Designing an antibody Fv against a halobacterial output domain

The target is a halobacterial output domain-containing protein from Halorubraceae, possibly just one domain of it: MSVTATGHAESPSQAVVEAVAEREGVDPTDLTVPLYDAVDPEALDAVVQEALKYDDPSFRIEFRYYGYTISVSADGSVEVSETA

The starting Fv, numbered sequentially along VH and along VL, is: VH: EVQLQESGPSLVKPSQTLSLTCSVTGDSVTSDYWSWIRKFPGNKLEYMGYINIEGSTYYHPSLKSRISITRDTSKNQYYLQLNSVTTEDTATYYCASYSEIVWGAGTTVTVSS VL: DIVLTQSPATLSVTPGDSVSLSCRASQSVDFILHWYQQKSHESPRLLIKYASTLVSGIPSRFSGSGSGTDFTLSINSVETEDFGMYFCQQQFSKSETFGGGTKLEIK

Predicted complex (target, then binder):
Amino acid sequence: MSVTATGHAESPSQAVVEAVAEREGVDPTDLTVPLYDAVDPEALDAVVQEALKYDDPSFRIEFRYYGYTISVSADGSVEVSETA
Amino acid sequence: EVQLQESGPSLVKPSQTLSLTCSVTGDSVTSDYWSWIRKFPGNKLEYMGYINIEGSTYYHPSLKSRISITRDTSKNQYYLQLNSVTTEDTATYYCASYSEIVWGAGTTVTVSS
Amino acid sequence: DIVLTQSPATLSVTPGDSVSLSCRASQSVDFILHWYQQKSHESPRLLIKYASTLVSGIPSRFSGSGSGTDFTLSINSVETEDFGMYFCQQQFSKSETFGGGTKLEIK
């Protein structure tokens, strides 16, 4: 099952952590796997911020984190999907 | 409650390999990200690297050619090896848990002829 | 690497004073910043995790605030047991980094 999170997060990296924490049913600070082992959070934030300037509807970044497939769209929205 | 304890030699000669052990109790060494951190004389702290749940490692680029972090799941321990040490590697070495944000007591290693 | 700059380097206070210690990051670390106390010959003691969460067992006179690049550790009504070194740590990047520390000493 996938979850799309577009909450009040300050950055794409924060939005990813919040979306995964919601899926896990825990506080974001209780996650046991650092985002930085799955993706460079500085780079993720920078690339998404650039993509937002161009409003490219086909832009997305996909990676594995916390056992999920994570997809971040140009508008900063985050989709969390179960890995098959 | 997770507890970590460092062990190893207190004196190592230049050009040798520094080898330290972290013994973990209260959690499995396969259930978290486990790191090594060192504190130099003068209180500067340096993050050295980690071994993750799957056994994959990250090493700080400044140490990449000299550092190795490994584990032994049957002993519930993980290890630091630092090759070709110099006096600049004299420090107190700590092991630490990522998820619990807990440090060991530290072990002081002096690199001297 | 993300540089954490702590100020002041030394803070001399009288018991009962309230103080604030600063940690400034060279770039955003979101809220992934922790505060420690370390006394001579002891392991670091976690006080505040994730900028503002007080760790269980730590006195309520300790508090943390901030996000992004500017963080503050506050101690209300300092007690004699509080003097020692205080440092911050970021875990936002895999090259985690630490501040240079603030020494809190009795005046």
């Amino acid at each position: 099952m996938s979850v799309t999170a577009t909450g009040h997060a300050e950055s794409p990296s924060q939005a990813v952590v919040e979306a995964v924490a919601e899926r896990e049913g825990v506080d974001p600070t209780d996650l046991t796997v650092p985002l930085y082992d799955a993706v460079d959070p500085e780079a993720l934030d920078a690339v998404v911020q650039e993509a937002l300037k161009y409003d490219d509807p086909s832009f997305r970044i996909e990676f594995r984190y916390y056992g999920y497939t994570i997809s971040v769209s140009a508008d900063g929205s985050v989709e969390v999907s179960e890995t098959a | 409650e997770v507890q970590l304890q460092e062990s190893g030699p207190s004196l190592v000669k230049p050009s040798q390999t520094l080898s330290l052990t972290c013994s973990v109790t209260g959690d499995s060494v396969t259930s978290d990200y486990w790191s090594w951190i060192r504190k130099f004389p003068g209180n500067k702290l340096e993050y050295m690297g980690y071994i993750n749940i799957e056994g994959s490692t990250y090493y700080h680029p400044s140490l990449k050619s000299r550092i190795s972090i490994t584990r032994d799941t049957s002993k519930n321990q993980y290890y630091l090896q630092l090759n070709s040490v110099t006096t600049e590697d004299t420090a107190t070495y700590y092991c630490a848990s990522y998820s619990e944000i807990v440090w060991g007591a530290g072990t002081t290693v002096t690199v001297s002829s | 690497d993300i540089v954490l700059t702590q100020s002041p380097a030394t803070l001399s206070v009288t018991p009962g004073d309230s103080v604030s210690l600063s940690c400034r990051a060279s770039q955003s670390v979101d809220f992934i910043l922790h505060w420690y106390q370390q006394k001579s010959h002891e392991s670091p003691r976690l006080l505040i995790k994730y900028a503002s969460t007080l760790v269980s067992g730590i006195p309520s006179r300790f508090s943390g605030s901030g996000s992004g690049t500017d963080f503050t550790l506050s101690i209300n009504s300092v007690e004699t047991e509080d003097f020692g070194m205080y440092f911050c740590q970021q875990q936002f990047s895999k090259s985690e980094t630490f501040g240079g520390g603030t020494k809190l000493e009795i005046k």

All structures and binding changes here are computational predictions, not measurements.

We begin with VH D32G and VL Y50F. Make these mutations, and predicted binding goes down sharply. Beforehand, VH D32 grazes target T32 and VL Y50 rests against target T29. Afterwards, the model cannot place the antibody reliably. Glycine may loosen the loop, and phenylalanine lacks a hydroxyl, but we can't separate their effects.

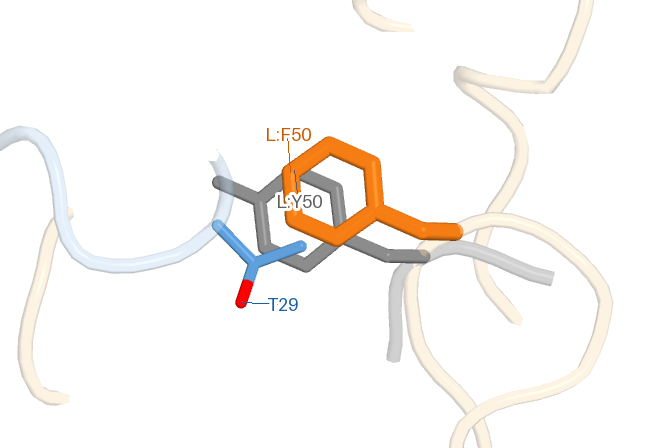
VL Y50F is overlaid on the earlier pose near target T29, with the old side chain gray, the new one orange and target residues blue. In every panel, a dashed line is a polar contact in that particular model; the discussion ignores those that don't recur across predictions.

Binding-wise, the next variant, VH S99G with VL F92Y, is predicted to be badly impaired. Both positions sit in third CDR loops, S99 against target T32 and F92 against target P41 and E42. Once they change, no dependable pose emerges, so we can't tell whether the lost serine side chain or the added hydroxyl matters.

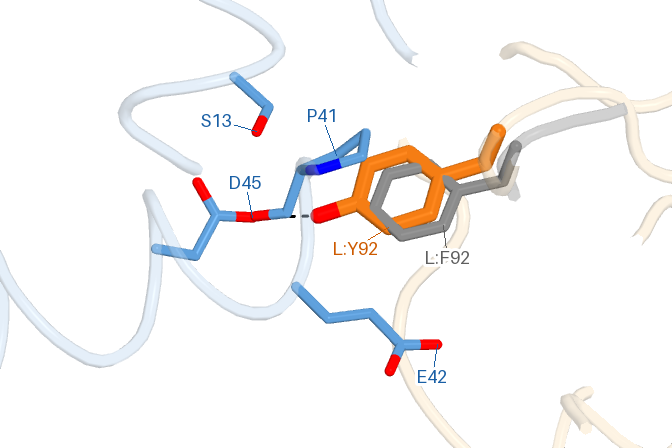
VL F92Y is shown with target S13, P41, E42 and D45.

Now VH N52Q with VL F31L: predicted binding is far below the current lead, still our starting Fv. N52 hydrogen-bonds to target D37, and F31 lies against target Q14 and T29. The variant has no convincing placement. A longer amide might overshoot D37, and leucine offers no flat ring to pack with.

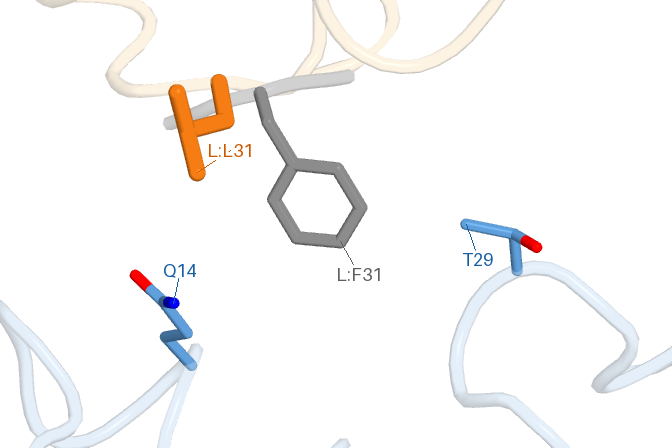
VL F31L is laid onto the earlier pose beside target Q14 and T29.

In round four, VL V29I/K94R boosts predicted binding. Position 29 makes no lasting target contact as either residue. K94, in the third light-chain loop, simply packs against target Y36. Arginine keeps that packing and adds a hydrogen bond to the Y36 backbone and a salt bridge to target D37. Its broad, charged tip plausibly explains the gain, though I29 could help indirectly. We carry both mutations forward.

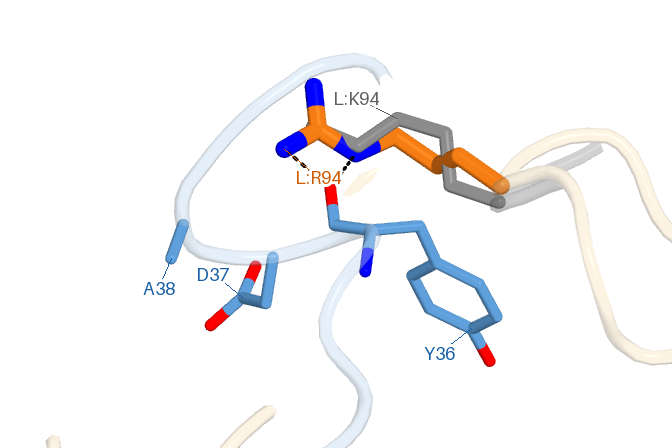
VL K94R is shown with target Y36, D37 and A38.

With VL D30N/F31Y, the binder is expected to hold the target much less tightly. In this first light-chain loop, D30 hydrogen-bonds to target S11, S13 and the Q14 backbone, despite sitting near the like charge of target D45, and F31 packs on Q14. The new residues land somewhere else: both pack against target I61, and N30 bonds to the backbone of target E62. The loop has left its site.

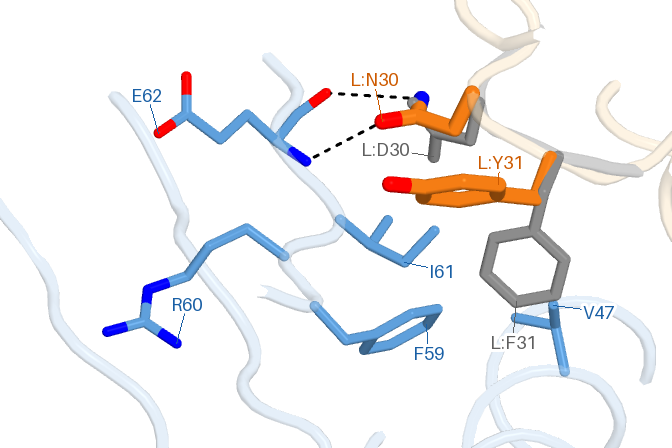
VL D30N/F31Y is shown near target R60, I61 and E62, with the old binder laid onto the new pose.

The computed call for VH Y98S/S99A is a large loss. Y98 spreads its ring over target T32 and P34, whereas serine only brushes target Y36. At position 99, alanine keeps serine's contact with T32. That points to the missing ring, a natural partner for proline, although the two mutations aren't tested apart.

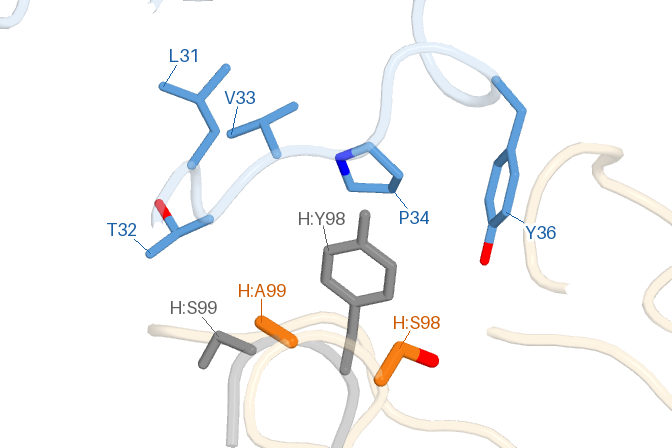
VH Y98S/S99A is shown along target T32, V33, P34 and Y36.

If we make VL D30N/F31Y/I32Y, predicted binding goes up. N30 gives up aspartate's hydrogen bonds but still packs on target Q14, and sheds the charge near D45. Y31 hydrogen-bonds to Q14 and packs against it and target T29. Y32 lightly touches target Q14 and V17, where isoleucine had no stable contact.

Compare round five. The only difference is I32Y, so that mutation turns the result around in this setting. Its own contacts are too light to explain this; perhaps it steadies the loop. All three join the current lead.

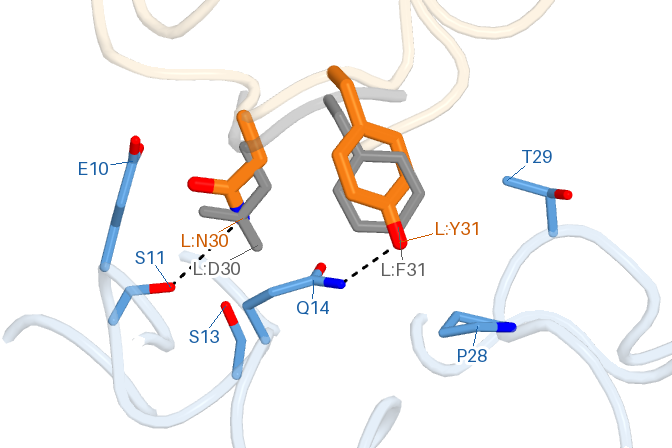
VL D30N/F31Y is shown with target S11, S13, Q14 and T29.

The next variant, VH Y98M with VL Y31W, comes out severely impaired in predicted binding. Methionine leaves target T32 and P34 for Y36. Tryptophan reaches target V17 and P28 and still packs on Q14, but loses the Q14 hydrogen bond and the T29 contact. VL N30 gains a bond to target S13, while VL R94 loses one to the D37 backbone and VL E96 stops packing on Y36. The changed shapes seem to disturb the wider fit.

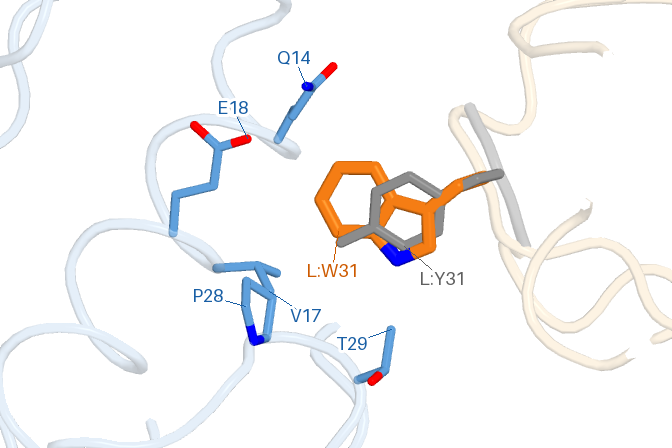
VL Y31W is shown with target Q14, V17, P28 and T29.

On to VL Y31R/Y32R/S93N: modelled binding is well down against the current lead. R31 holds none of tyrosine's contacts with target Q14 and T29. R32 merely skims target V17 and P28, and N93, like serine, stays marginal near target Y36 and E42. VL N30 picks up a bond to S13, but VL I2 loses its packing on E42. The target is acidic, yet these arginines find no salt bridge on this uncharged patch.

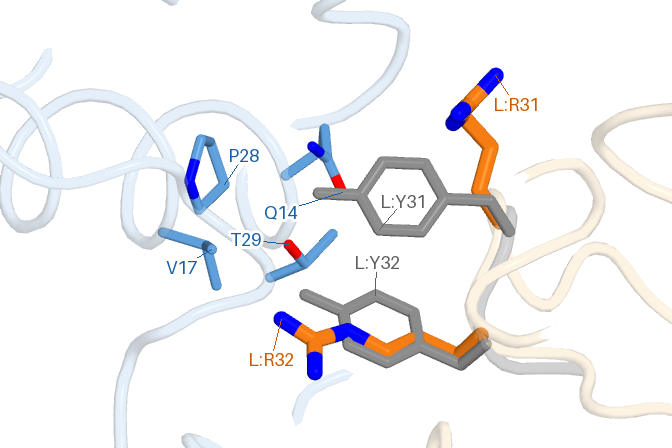
VL Y31R/Y32R is shown with target Q14, V17, P28 and T29.

In round ten, VL N30Y/Q91L strengthens predicted binding. Where N30 only packs on target Q14, tyrosine packs on both Q14 and S11 and hydrogen-bonds to S11 and D45. Remember that we started with a negative charge near D45; now a hydroxyl partners it. VL Y32 also settles against Q14. Position 91 hardly reaches target Y36 either way, so Y30 is the likelier contributor. Both mutations enter the current lead.

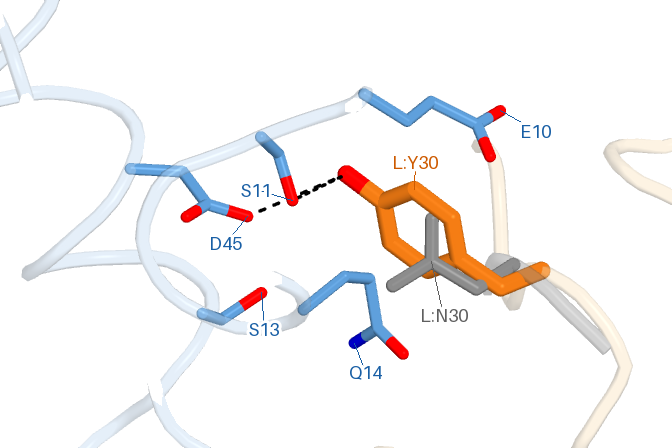
VL N30Y is shown with target S11, S13, Q14 and D45.

With VH Y50R and VL Y50F, the model has the antibody binding far less tightly. VH Y50 packs on target Y36 and D37 and hydrogen-bonds to D37. Arginine keeps the Y36 packing and forms a salt bridge to D37, but VL R94 loses its own. The two arginines may be competing for one carboxylate. VL F50, meanwhile, still rests on target T29.

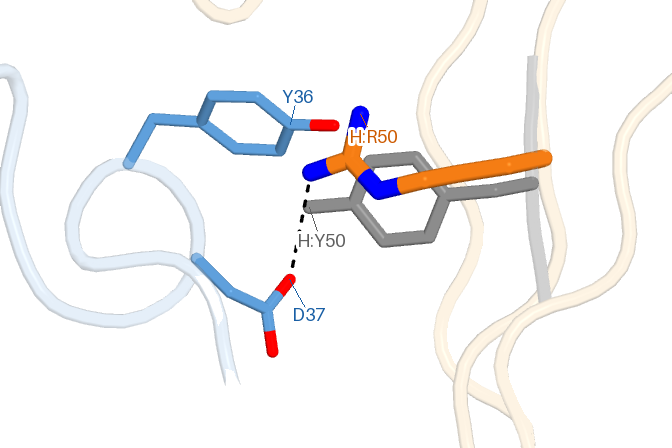
VH Y50R is shown with target Y36 and D37.

For VL Y31F/Y32L/T53I, the predicted call is a heavy loss. In the current lead, Y31 packs on target T29, Y32 packs on and hydrogen-bonds to Q14, and T53 has no persistent contact. The variant yields no trustworthy pose. Leucine can't make that hydrogen bond, which fits the value of Y32 in round seven, but any of the three could contribute.

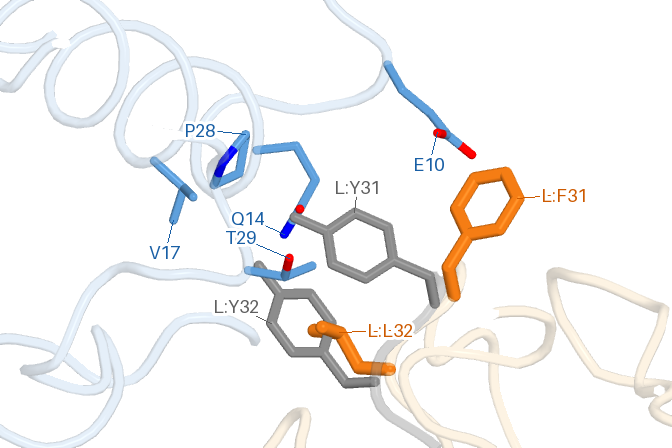
VL Y31F/Y32L is overlaid on the earlier pose near target Q14, V17, P28 and T29.

Make VH N52D together with VL Y30N/E96W, and computed binding drops steeply. D52 replaces a hydrogen bond to target D37 with a neighboring negative charge. VH Y50 also loses its packing on D37, and VL R94 its salt bridge. N30 gives up target S11 and D45, and both it and VL Y31 now bond to Q14. W96 keeps glutamate's hydrogen bond to target Y36 but not its packing. Repulsion at D37 is one plausible cause among several.

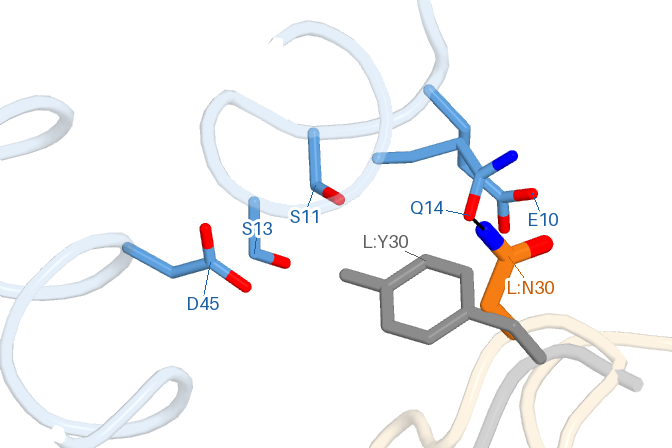
VL Y30N is shown with target S11, S13, Q14 and D45.

In predicted binding, the VL Y30L/R94F variant is greatly impaired. The model finds no reliable arrangement for it. Both replacements are nonpolar, so the likely cost is Y30's hydrogen bonds to target S11 and D45, along with R94's salt bridge to D37 and its bonds to the Y36 and D37 backbone.

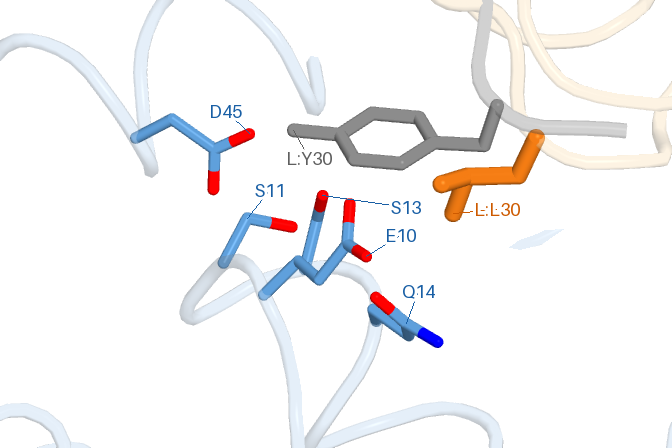
VL Y30L is shown with target S11, S13, Q14 and D45.

Next, VH N52Q with VL Y30H/F92K: predicted binding falls far short of the current lead. The original residues contact target D37, S11 with Q14 and D45, and P41 with E42, respectively. Their replacements leave the pose unresolved. Histidine has less reach than tyrosine, and lysine has no ring for P41. N52Q also accompanied the loss in round three, but never appears alone.

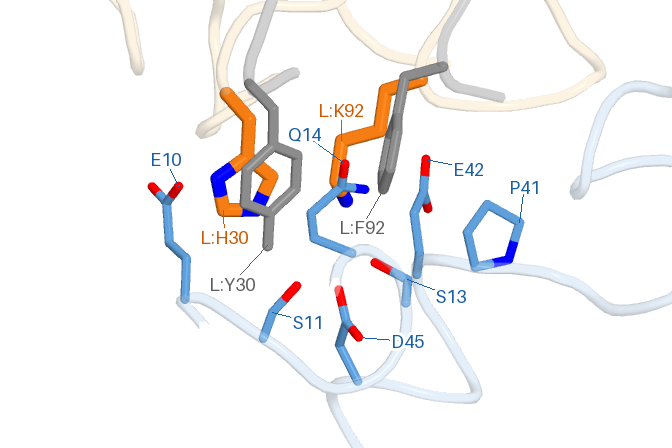
VL Y30H/F92K is laid onto the earlier pose near target S11, Q14, P41, E42 and D45.

In round sixteen, VH D32L/Y98F/S99T reduces predicted binding. F98 preserves the packing on target T32 and P34, while L32 and T99 lose the faint contacts their predecessors make with T32. VL R94 also loses its salt bridge to D37, for no obvious local reason. The drop is milder than when serine or methionine occupies position 98, consistent with a ring being useful there.

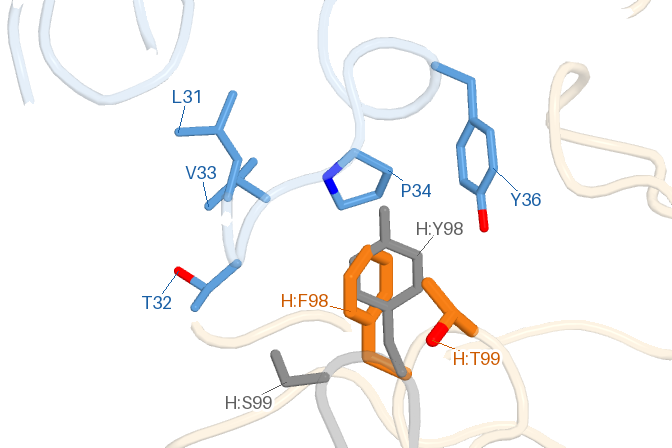
VH Y98F/S99T is shown along target T32, V33, P34 and Y36.

The best design, then, is the one from round ten. It carries VL V29I/D30Y/F31Y/I32Y/Q91L/K94R with VH unchanged, and is predicted to bind far better than the start, with a confidently modelled interface: VH: EVQLQESGPSLVKPSQTLSLTCSVTGDSVTSDYWSWIRKFPGNKLEYMGYINIEGSTYYHPSLKSRISITRDTSKNQYYLQLNSVTTEDTATYYCASYSEIVWGAGTTVTVSS VL: DIVLTQSPATLSVTPGDSVSLSCRASQSIYYYLHWYQQKSHESPRLLIKYASTLVSGIPSRFSGSGSGTDFTLSINSVETEDFGMYFCQQLFSRSETFGGGTKLEIK

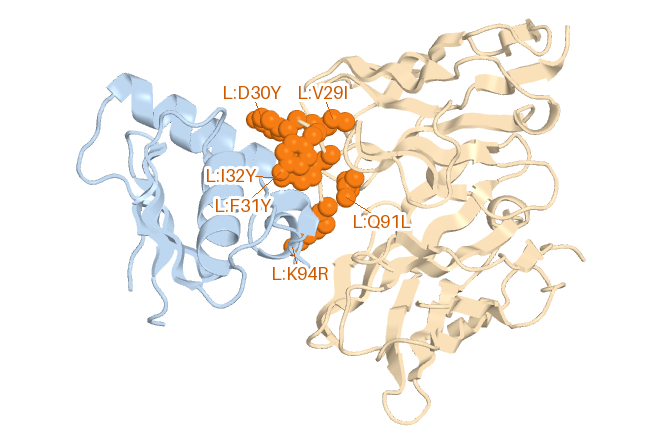
The whole final complex shows the target in pale blue, the binder in pale orange and the side chains that differ from the start as orange spheres.

So what does this target want? The predictions favor surrounding target D37 with neutral hydrogen-bond donors at VH Y33, Y50 and N52, plus one arginine at VL 94, while VL E96 bonds to neighboring Y36. They favor tyrosines at VL 30, 31 and 32, where rings and hydroxyls together cover target S11, Q14, T29 and D45. They also favor keeping aromatic rings at VH 98 for target T32 and P34, VL 92 for P41 and E42, and VL 50 for T29.

They disfavor a negative charge or a second arginine beside D37, arginines at VL 31 and 32, and nonpolar replacements for the hydrogen-bonding residues. Since every round changes several residues together, these are inferences about combinations, and a mutation that loses in one setting can belong to a gain in another.